# A nanobody interface on a Dermabacter methyltransferase

## The target and its site

The target was a methylated-DNA–protein-cysteine methyltransferase from Dermabacter, a member of a family of DNA repair proteins. The site comprised a helical stretch and the loops on either side of it. All structures and binding effects described here were computed, and only experiments could confirm them.

Target sequence, possibly one domain of the protein: MPTHCADPLSLEFVETPSPIGTLLFAATSRGLVRIAFESDDLEAMKALTEAQLRKAAHASVQAPAFEPHEVLSAAKDQILDFLDGNRRTFSFPLDRSLSQGFRRAVHEAIEQIGFGERQSYKWVAERAGNPKAVRAVGTACGTNPLPIVVPCHRVIKSNGSLGGFSGGIEKKRFLLALEEGGAPRA

Starting nanobody, 126 residues: QVQLVESGGGLVQAGGSLRLSCAVSGRTFIIYSMGWFRQAPGKEREFVAGIDSGDGSTYVADSAKGRFTISRDNAKNSVYLQMDSLKPEDTALYYCAASTRMLRDGSLTEERVNYWGQGTQVTVSS

Modelled complex:
């Protein structure tokens, strides 16, 4: 058995202005691994992403099949087109290394919520296989490494109120309004 | 590094058919929406047909609607343009194009194309 790291990922980053502030994208040879918002201190998020990937290196089963710069170029273009209302689906691969265990199940359940649809935290807990774990679903949403693409903004409280969002409540409002056919402008 | 190689062009009589192929090299074919453009002598290059990488939706320009069909084969890294009921005005150099930015209205402009092929000539005689 090898005693050294078997998967030296070529981690790369790009930052881009957007209608919701500067976005940070991170990719490995397996796909897009992180989307971060300006409100999160982007340099800290780069360091966090690197540290988390180092910890997760042994758990990933995804094959390295892509050049990170091609993934980043596609993510930048497609996310910006999505935010402008010109795109609803994405074609770039995801590196899901930062979503493990129950968090992975939660994120996969969230991915099933379609454009313009909303579901409760309870619905997600049930779909993720633990109907009692509503608080843990909230934590998994707050620590979602791939917001927008894993659409945690579509998860709301059972009473219809929004709950939280990793980039702040104003970005959640923007994304929900965008998906209801609203122009992202006044 | 992505390279696009078109084939299947040639001379055909009006009313005939041709099938263009585009072989795509590189590791990332599935990321790209694919399209065909054409350029007739003395005209600007124009969009003909496209197929979205996300949901596989297809789009055909009004001038070709009902006559041309685009398809893709991800296993062969290939894109096809089936051209039926060809007219002399379809005479042009046909280019394969790859883009991360085909929009939901089906629009694809030259500035959004990431990679171009070198083109294959289609000549339709009357």
């Amino acid at each position: 058995m090898p005693t050294h790291c078997a998967d030296p990922l070529s981690l790369e980053f790009v930052e881009t202005p957007s209608p919701i502030g500067t976005l940070l994208f991170a990719a490995t040879s397996r796909g897009l691994v992180r989307i971060a918002f300006e409100s999160d201190d982007l340099e800290a998020m780069k360091a966090l992403t690197e540290a988390q990937l180092r910890k997760a290196a042994h758990a990933s089963v995804q094959a390295p099949a892509f050049e990170p710069h091609e993934v980043l170029s596609a993510a930048k273009d497609q996310i910006l087109d999505f935010l402008d209302g010109n795109r609803r689906t994405f074609s770039f691969p995801l590196d899901r290394s930062l979503s493990q265990g129950f968090r992975r199940a939660v994120h996969e359940a969230i991915e099933q919520i379609g454009f313009g649809e909303r579901q409760s935290y309870k619905w997600v807990a049930e779909r993720a296989g633990n109907p009692k774990a509503v608080r843990a679903v909230g934590t998994a949403c707050g620590t979602n490494p791939l917001p927008i693409v894993v659409p945690c903004h579509r998860v709301i409280k059972s009473n219809g109120s929004l709950g939280g969002f990793s980039g702040g409540i104003e970005k959640k409002r923007f994304l929900l309004a965008l998906e209801e056919g609203g122009a992202p402008r006044a | 590094q992505v390279q696009l190689v078109e084939s299947g062009g040639g001379l055909v009589q009006a009313g005939g058919s041709l099938r263009l192929s585009c072989a795509v090299s590189g590791r990332t074919f599935i990321i790209y929406s694919m399209g065909w453009f054409r350029q007739a002598p003395g005209k600007e290059r124009e969009f003909v047909a496209g197929i979205d990488s996300g949901d596989g939706s297809t789009y055909v320009a009004d001038s070709a609607k009902g006559r041309f069909t685009i398809s893709r084969d991800n296993a062969k890294n290939s894109v096809y343009l089936q051209m039926d009921s060809l007219k002399p005005e379809d005479t042009a150099l046909y280019y394969c194009a790859a883009s991360t930015r085909m929009l939901r209205d089906g629009s694809l402009t030259e500035e959004r194309v990431n990679y171009w092929g070198q083109g294959t000539q289609v000549t339709v005689s009357s």

Residues are numbered sequentially along each chain, not by an antibody scheme. The nanobody's three binding loops shared the site: CDR1 lay over target Ala65, Phe66, Glu70, Ser91 and Pro93, CDR2 reached Ser91, and CDR3 ran from helical Ala74, Asp77, Gln78 and Asp81 to the loop at Asn86–Arg88. Every substitution was made in the nanobody, and each mutant was compared with the parent sequence, the best design up to that point. Substitutions came in pairs, so their separate effects usually remained uncertain.

## CDR1 and CDR2 along the target loops

Changing serine 53 to phenylalanine and glycine 54 to alanine gave a mutant that ranked far lower, with no reliable binding geometry. In CDR2, Ser53 had hydrogen-bonded to target Ser91, while Gly54 skimmed target Arg87 and Thr89–Ser91. A phenyl ring cannot replace that hydroxyl, and both substitutions added bulk near the target loop, so either could have been responsible.

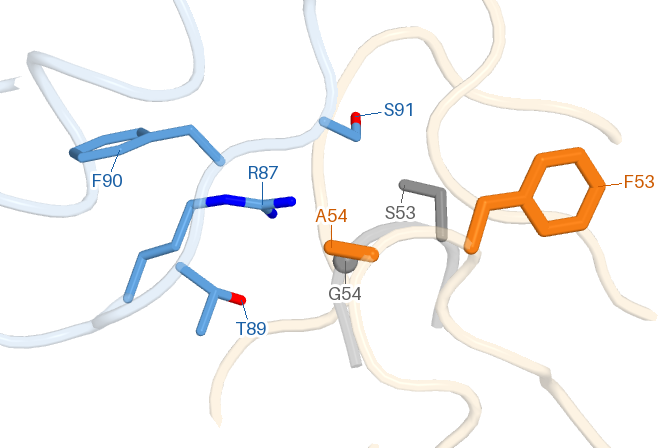
Serine 53 to phenylalanine and glycine 54 to alanine, overlaid on the parent pose near target Arg87 and Thr89–Ser91, with old side chains gray, new ones orange and target residues blue. The close-ups each come from a single predicted structure, whose polar contacts are dashed; a bond that most other predictions lack is treated as absent in the text.

Isoleucine 30 to valine, with methionine 102 to phenylalanine, was predicted to strengthen binding, and this mutant became the parent sequence. The contacts did not explain the gain. In CDR1, Val30 gave up isoleucine's packing against target Phe66 and only grazed Ser91. In CDR3, Phe102 made slight contact with target Arg87, to which the Met102 backbone had hydrogen-bonded.

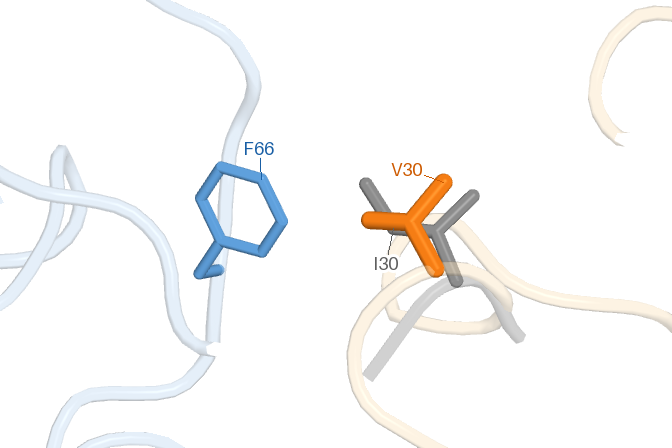
Isoleucine 30 to valine beside target Phe66.

With isoleucine 31 to serine and glycine 54 to threonine, the modelled interaction became much weaker and the complex uncertain. Ile31 had packed against target Pro93 and hydrogen-bonded through its backbone to target Ser91. Serine offered little nonpolar surface for such packing, while threonine put a branched side chain where glycine had lain close to the target loop.

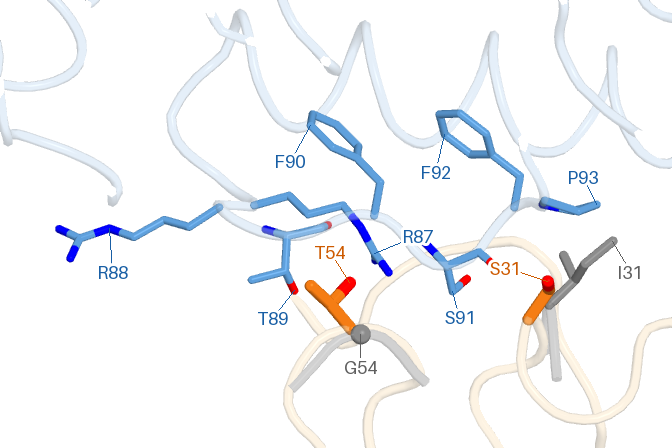
Isoleucine 31 to serine and glycine 54 to threonine, overlaid on the parent pose beside target Arg87–Pro93.

## Charged and polar contacts

The mutant carrying arginine 101 to glutamine and arginine 104 to isoleucine was far inferior by the score and could not be placed reliably. Arg101 had lain against target Asp77 and formed a salt bridge with Asp81, a pairing that neutral glutamine cannot reproduce. Arg104 had packed along target Asn86–Arg88 and hydrogen-bonded to the backbones of Gly85 and Asn86. Removing its charge from beside target Arg88 might have eased repulsion, but isoleucine lacked arginine's reach and side-chain hydrogen bond donors.

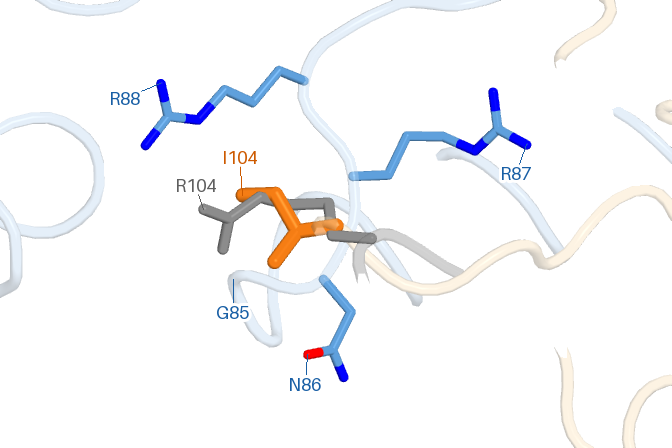
Arginine 104 to isoleucine beside target Gly85–Arg88.

Tyrosine 32 to asparagine, together with tyrosine 115 to serine, was predicted to weaken binding greatly, leaving no dependable model of the complex. Tyr32 in CDR1 had hydrogen-bonded to target Glu70, which Tyr115 in CDR3 only brushed. Both replacements were polar but much shorter, and probably could not span the distance to that carboxylate.

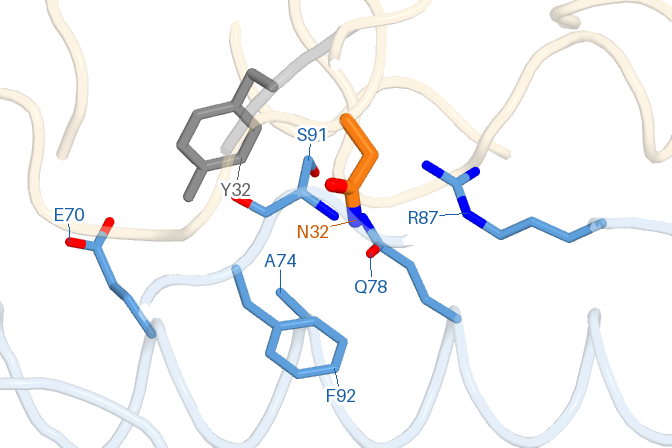
Tyrosine 32 to asparagine, overlaid on the parent pose with target Glu70, Ala74, Gln78, Arg87, Ser91 and Phe92.

Combining valine 30 to isoleucine with aspartate 52 to threonine produced a much lower rank and no convincing placement. Val30 had made only marginal contact with target Ser91, and the starting design had accommodated isoleucine there. Suspicion therefore fell mainly on CDR2, where neutral threonine could not maintain the salt bridge from Asp52 to target Arg87.

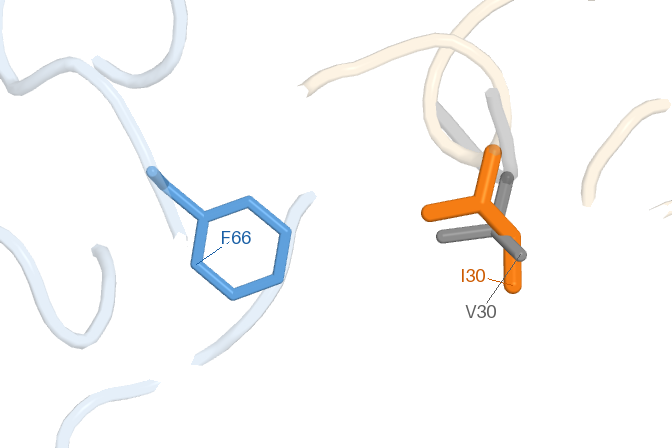
Valine 30 to isoleucine near target Phe66.

## The three CDRs around target Gly85–Pro93

A mutant with valine 30 to glutamine and glycine 54 to methionine was predicted to bind far more weakly, and its orientation was unresolved. Both original residues had touched the target only lightly, Val30 at Ser91 and Gly54 at Arg87 and Thr89–Ser91. Light contact need not mean spare room, and these longer side chains may have crowded the interface.

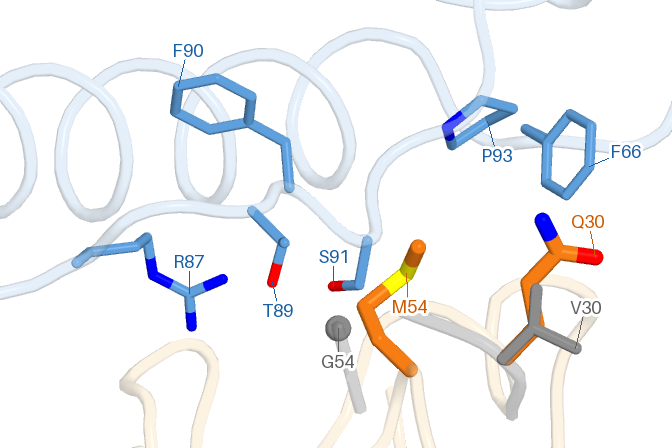
Valine 30 to glutamine and glycine 54 to methionine near target Phe66, Arg87, Thr89–Ser91 and Pro93.

Serine 53 to threonine, paired with arginine 104 to isoleucine, ranked far lower and yielded no trustworthy complex. Threonine kept a hydroxyl that could in principle bond to target Ser91, although it added a methyl group. Ile104 again removed the long side chain that had followed target Gly85–Arg88. Its presence in two much poorer mutants suggested that Arg104 mattered, without isolating its effect.

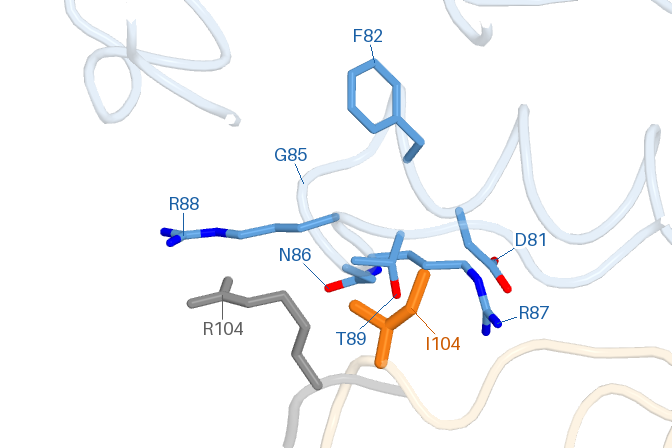
Arginine 104 to isoleucine, overlaid on the parent pose with target Asp81, Phe82 and Gly85–Thr89.

The modelled interaction got weaker with phenylalanine 102 to serine and leucine 103 to tryptophan. Ser102 hydrogen-bonded to target Asp81 and Asn86, where Phe102 had merely grazed Arg87, but Trp103 lost leucine's packing against Asp81 and Asn86 and found no stable partner. Nanobody residues 30, 31 and 53 gained backbone hydrogen bonds, while Thr100 and Arg104 lost theirs to target Gln78 and Asn86. The new polar contacts apparently did not compensate for a disturbed CDR3.

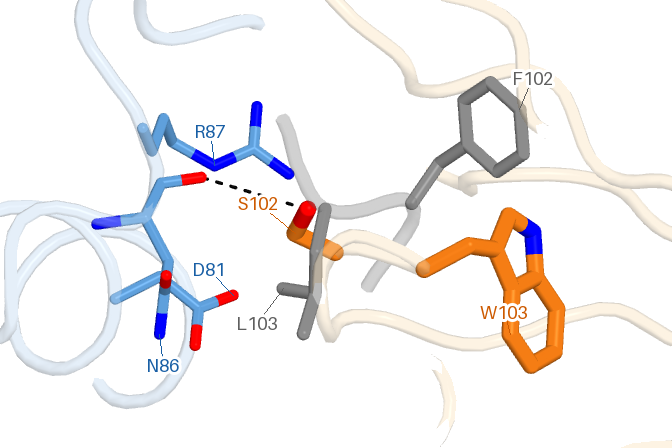
Phenylalanine 102 to serine and leucine 103 to tryptophan beside target Asp81, Asn86 and Arg87.

Valine 30 to alanine with glycine 54 to serine was inferior by the score. Ala30 grazed target Ser91 as valine had, whereas Ser54 packed against target Thr89 and hydrogen-bonded to it. These contacts did not account for the decline. They did show that position 54 could hold a small polar side chain, although no mutant replacing its glycine matched the parent sequence.

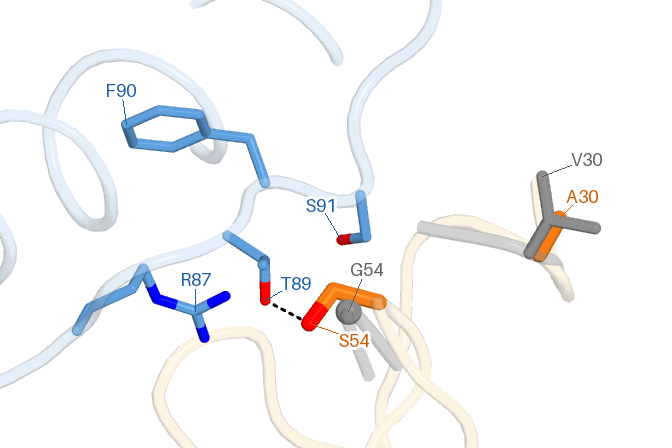
Valine 30 to alanine and glycine 54 to serine near target Arg87 and Thr89–Ser91.

## The target helix and its flanking loops

Valine 30 to isoleucine, combined with isoleucine 31 to valine, was predicted to strengthen binding greatly, and both substitutions were carried into a new parent sequence. Ile30 again packed against target Phe66. Val31 exchanged packing on target Pro93 for Ala74 and Phe92, and its backbone bonded to Gln78 as well as Ser91. Nearby, nanobody Arg27 gained packing against target Phe66 and Glu67, and Thr28 bonded to the Glu67 backbone, although Thr100 lost its backbone bond to Gln78. The smaller residue at 31, next to the larger one at 30, may have let CDR1 settle more closely.

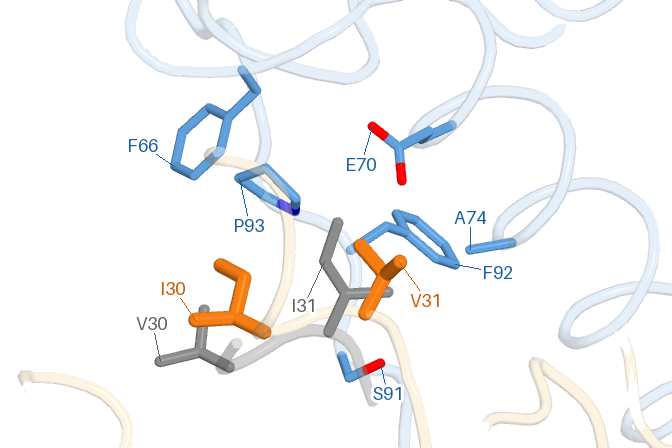
Valine 30 to isoleucine and isoleucine 31 to valine among target Phe66, Glu70, Ala74 and Ser91–Pro93.

Arginine 27 to lysine and leucine 103 to threonine together ranked far lower. Lys27 preserved the salt bridge with target Glu67 and most of arginine's packing, losing only Pro64. Thr103 made no lasting contact where leucine had covered target Asp81 and Asn86, and its neighbours Phe102 and Arg104 lost, respectively, a backbone hydrogen bond and packing with target Arg87. As with tryptophan, replacing Leu103 seemed to unsettle the adjoining loop.

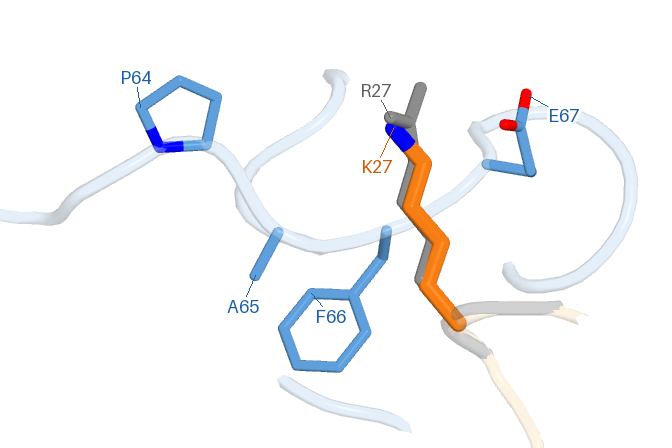
Arginine 27 to lysine beside target Pro64–Glu67.

Much weaker binding was predicted for tyrosine 32 to histidine with leucine 103 to tyrosine, and no well-defined complex emerged. Tyr32 had both packed against and hydrogen-bonded to target Glu70, which the shorter histidine may not have reached. Tyr103 put a rigid ring where leucine had fitted against target Asp81 and Asn86. Since larger and smaller replacements alike appeared in poorer mutants, leucine's shape probably mattered.

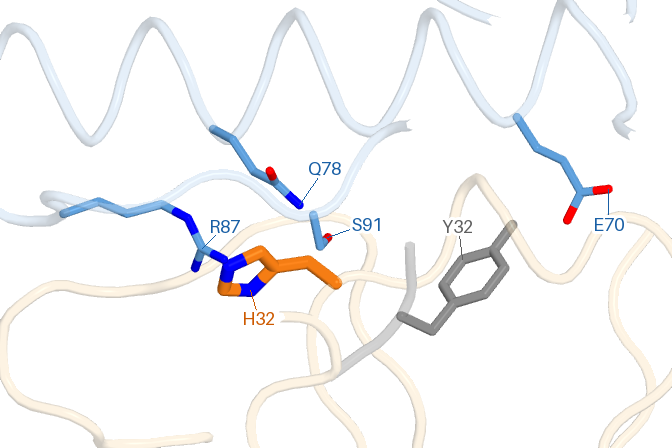
Tyrosine 32 to histidine, overlaid on the parent pose with target Glu70, Gln78, Arg87 and Ser91.

The pairing of valine 31 to isoleucine and aspartate 55 to glycine was far inferior by the score, with no reliable docking arrangement. Isoleucine may have undone valine's fit against target Ala74 and Phe92, but earlier designs had formed complexes with Ile31. Asp55 had only skimmed target Thr89, so any harm from glycine might have come through a more flexible CDR2.

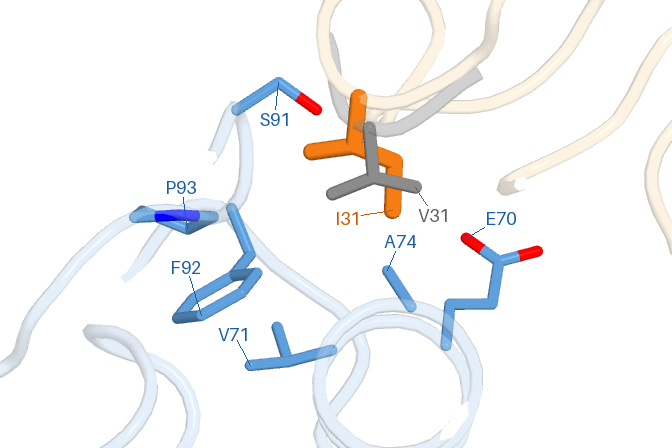
Valine 31 to isoleucine among target Glu70, Val71, Ala74 and Ser91–Pro93.

When aspartate 55 to glycine accompanied threonine 100 to glutamate, the modelled interaction became far weaker and its geometry uncertain. Thr100 had packed against target Ala74 and Asp77 and hydrogen-bonded to the latter. Glutamate would bring a negative charge to this acidic face of the helix, making repulsion plausible, though the loss of Asp55 near target Thr89 could also have contributed.

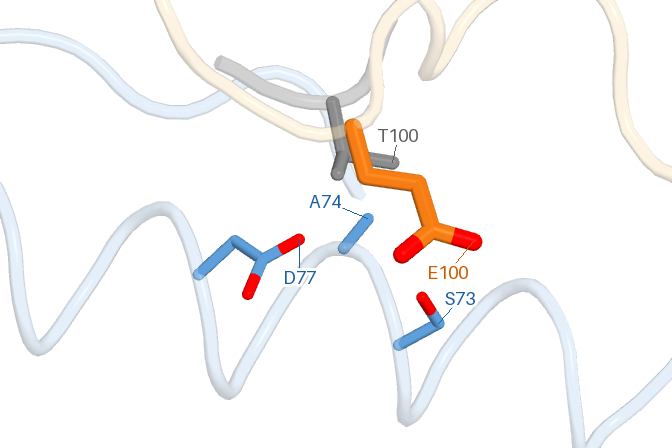
Threonine 100 to glutamate, overlaid on the parent pose beside target Ser73, Ala74 and Asp77.

Threonine 28 to asparagine with phenylalanine 102 to isoleucine ranked much lower and gave no credible placement. Thr28 had packed against target Phe66 and Glu70 while hydrogen-bonding to Glu70 and the Glu67 backbone, a dual role that may have required its compact methyl and hydroxyl groups. Branched isoleucine might also have altered the backbone through which Phe102 bonded to target Arg87.

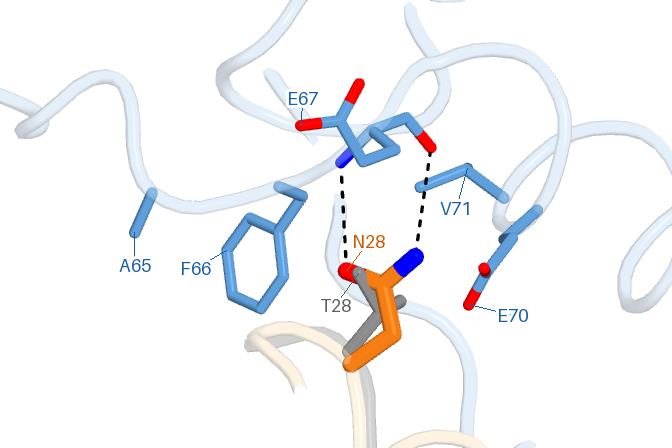
Threonine 28 to asparagine near target Ala65–Glu67, Glu70 and Val71.

## The interface as a whole

The best design differed from the start by isoleucine 31 to valine and methionine 102 to phenylalanine, position 30 having returned to isoleucine. It ranked far higher than the starting nanobody, and its interface was predicted with confidence.

Final sequence: QVQLVESGGGLVQAGGSLRLSCAVSGRTFIVYSMGWFRQAPGKEREFVAGIDSGDGSTYVADSAKGRFTISRDNAKNSVYLQMDSLKPEDTALYYCAASTRFLRDGSLTEERVNYWGQGTQVTVSS

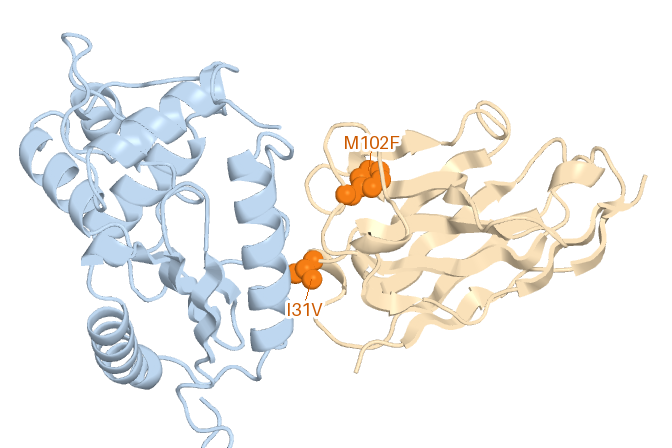
The final complex, with the target pale blue, the nanobody pale orange and side chains differing from the start shown as orange spheres.

The predictions favored a nanobody whose charges complemented the site: Arg27 against target Glu67, Arg101 against Asp81 and Asp52 against Arg87. They also favored hydroxyl groups with the appropriate reach, supplied by Thr28 and Tyr32 at target Glu70, Thr100 at Asp77 and Ser53 at Ser91. The preferred packing came from medium-sized aliphatic side chains, with Ile30 on target Phe66, Val31 on Ala74 and Phe92, and Leu103 on Asp81 and Asn86. Phe102 and the long Arg104 completed the contact with target Gly85–Arg88, despite the nearby positive charge of Arg88.

Within the limits of paired substitutions, the predictions argued against enlarging nanobody Gly54, shortening Tyr32, placing an acid at position 100, and replacing Asp52, Asp55, Leu103 or the two CDR3 arginines at 101 and 104. Close fit appeared to count for more than additional hydrogen bonds.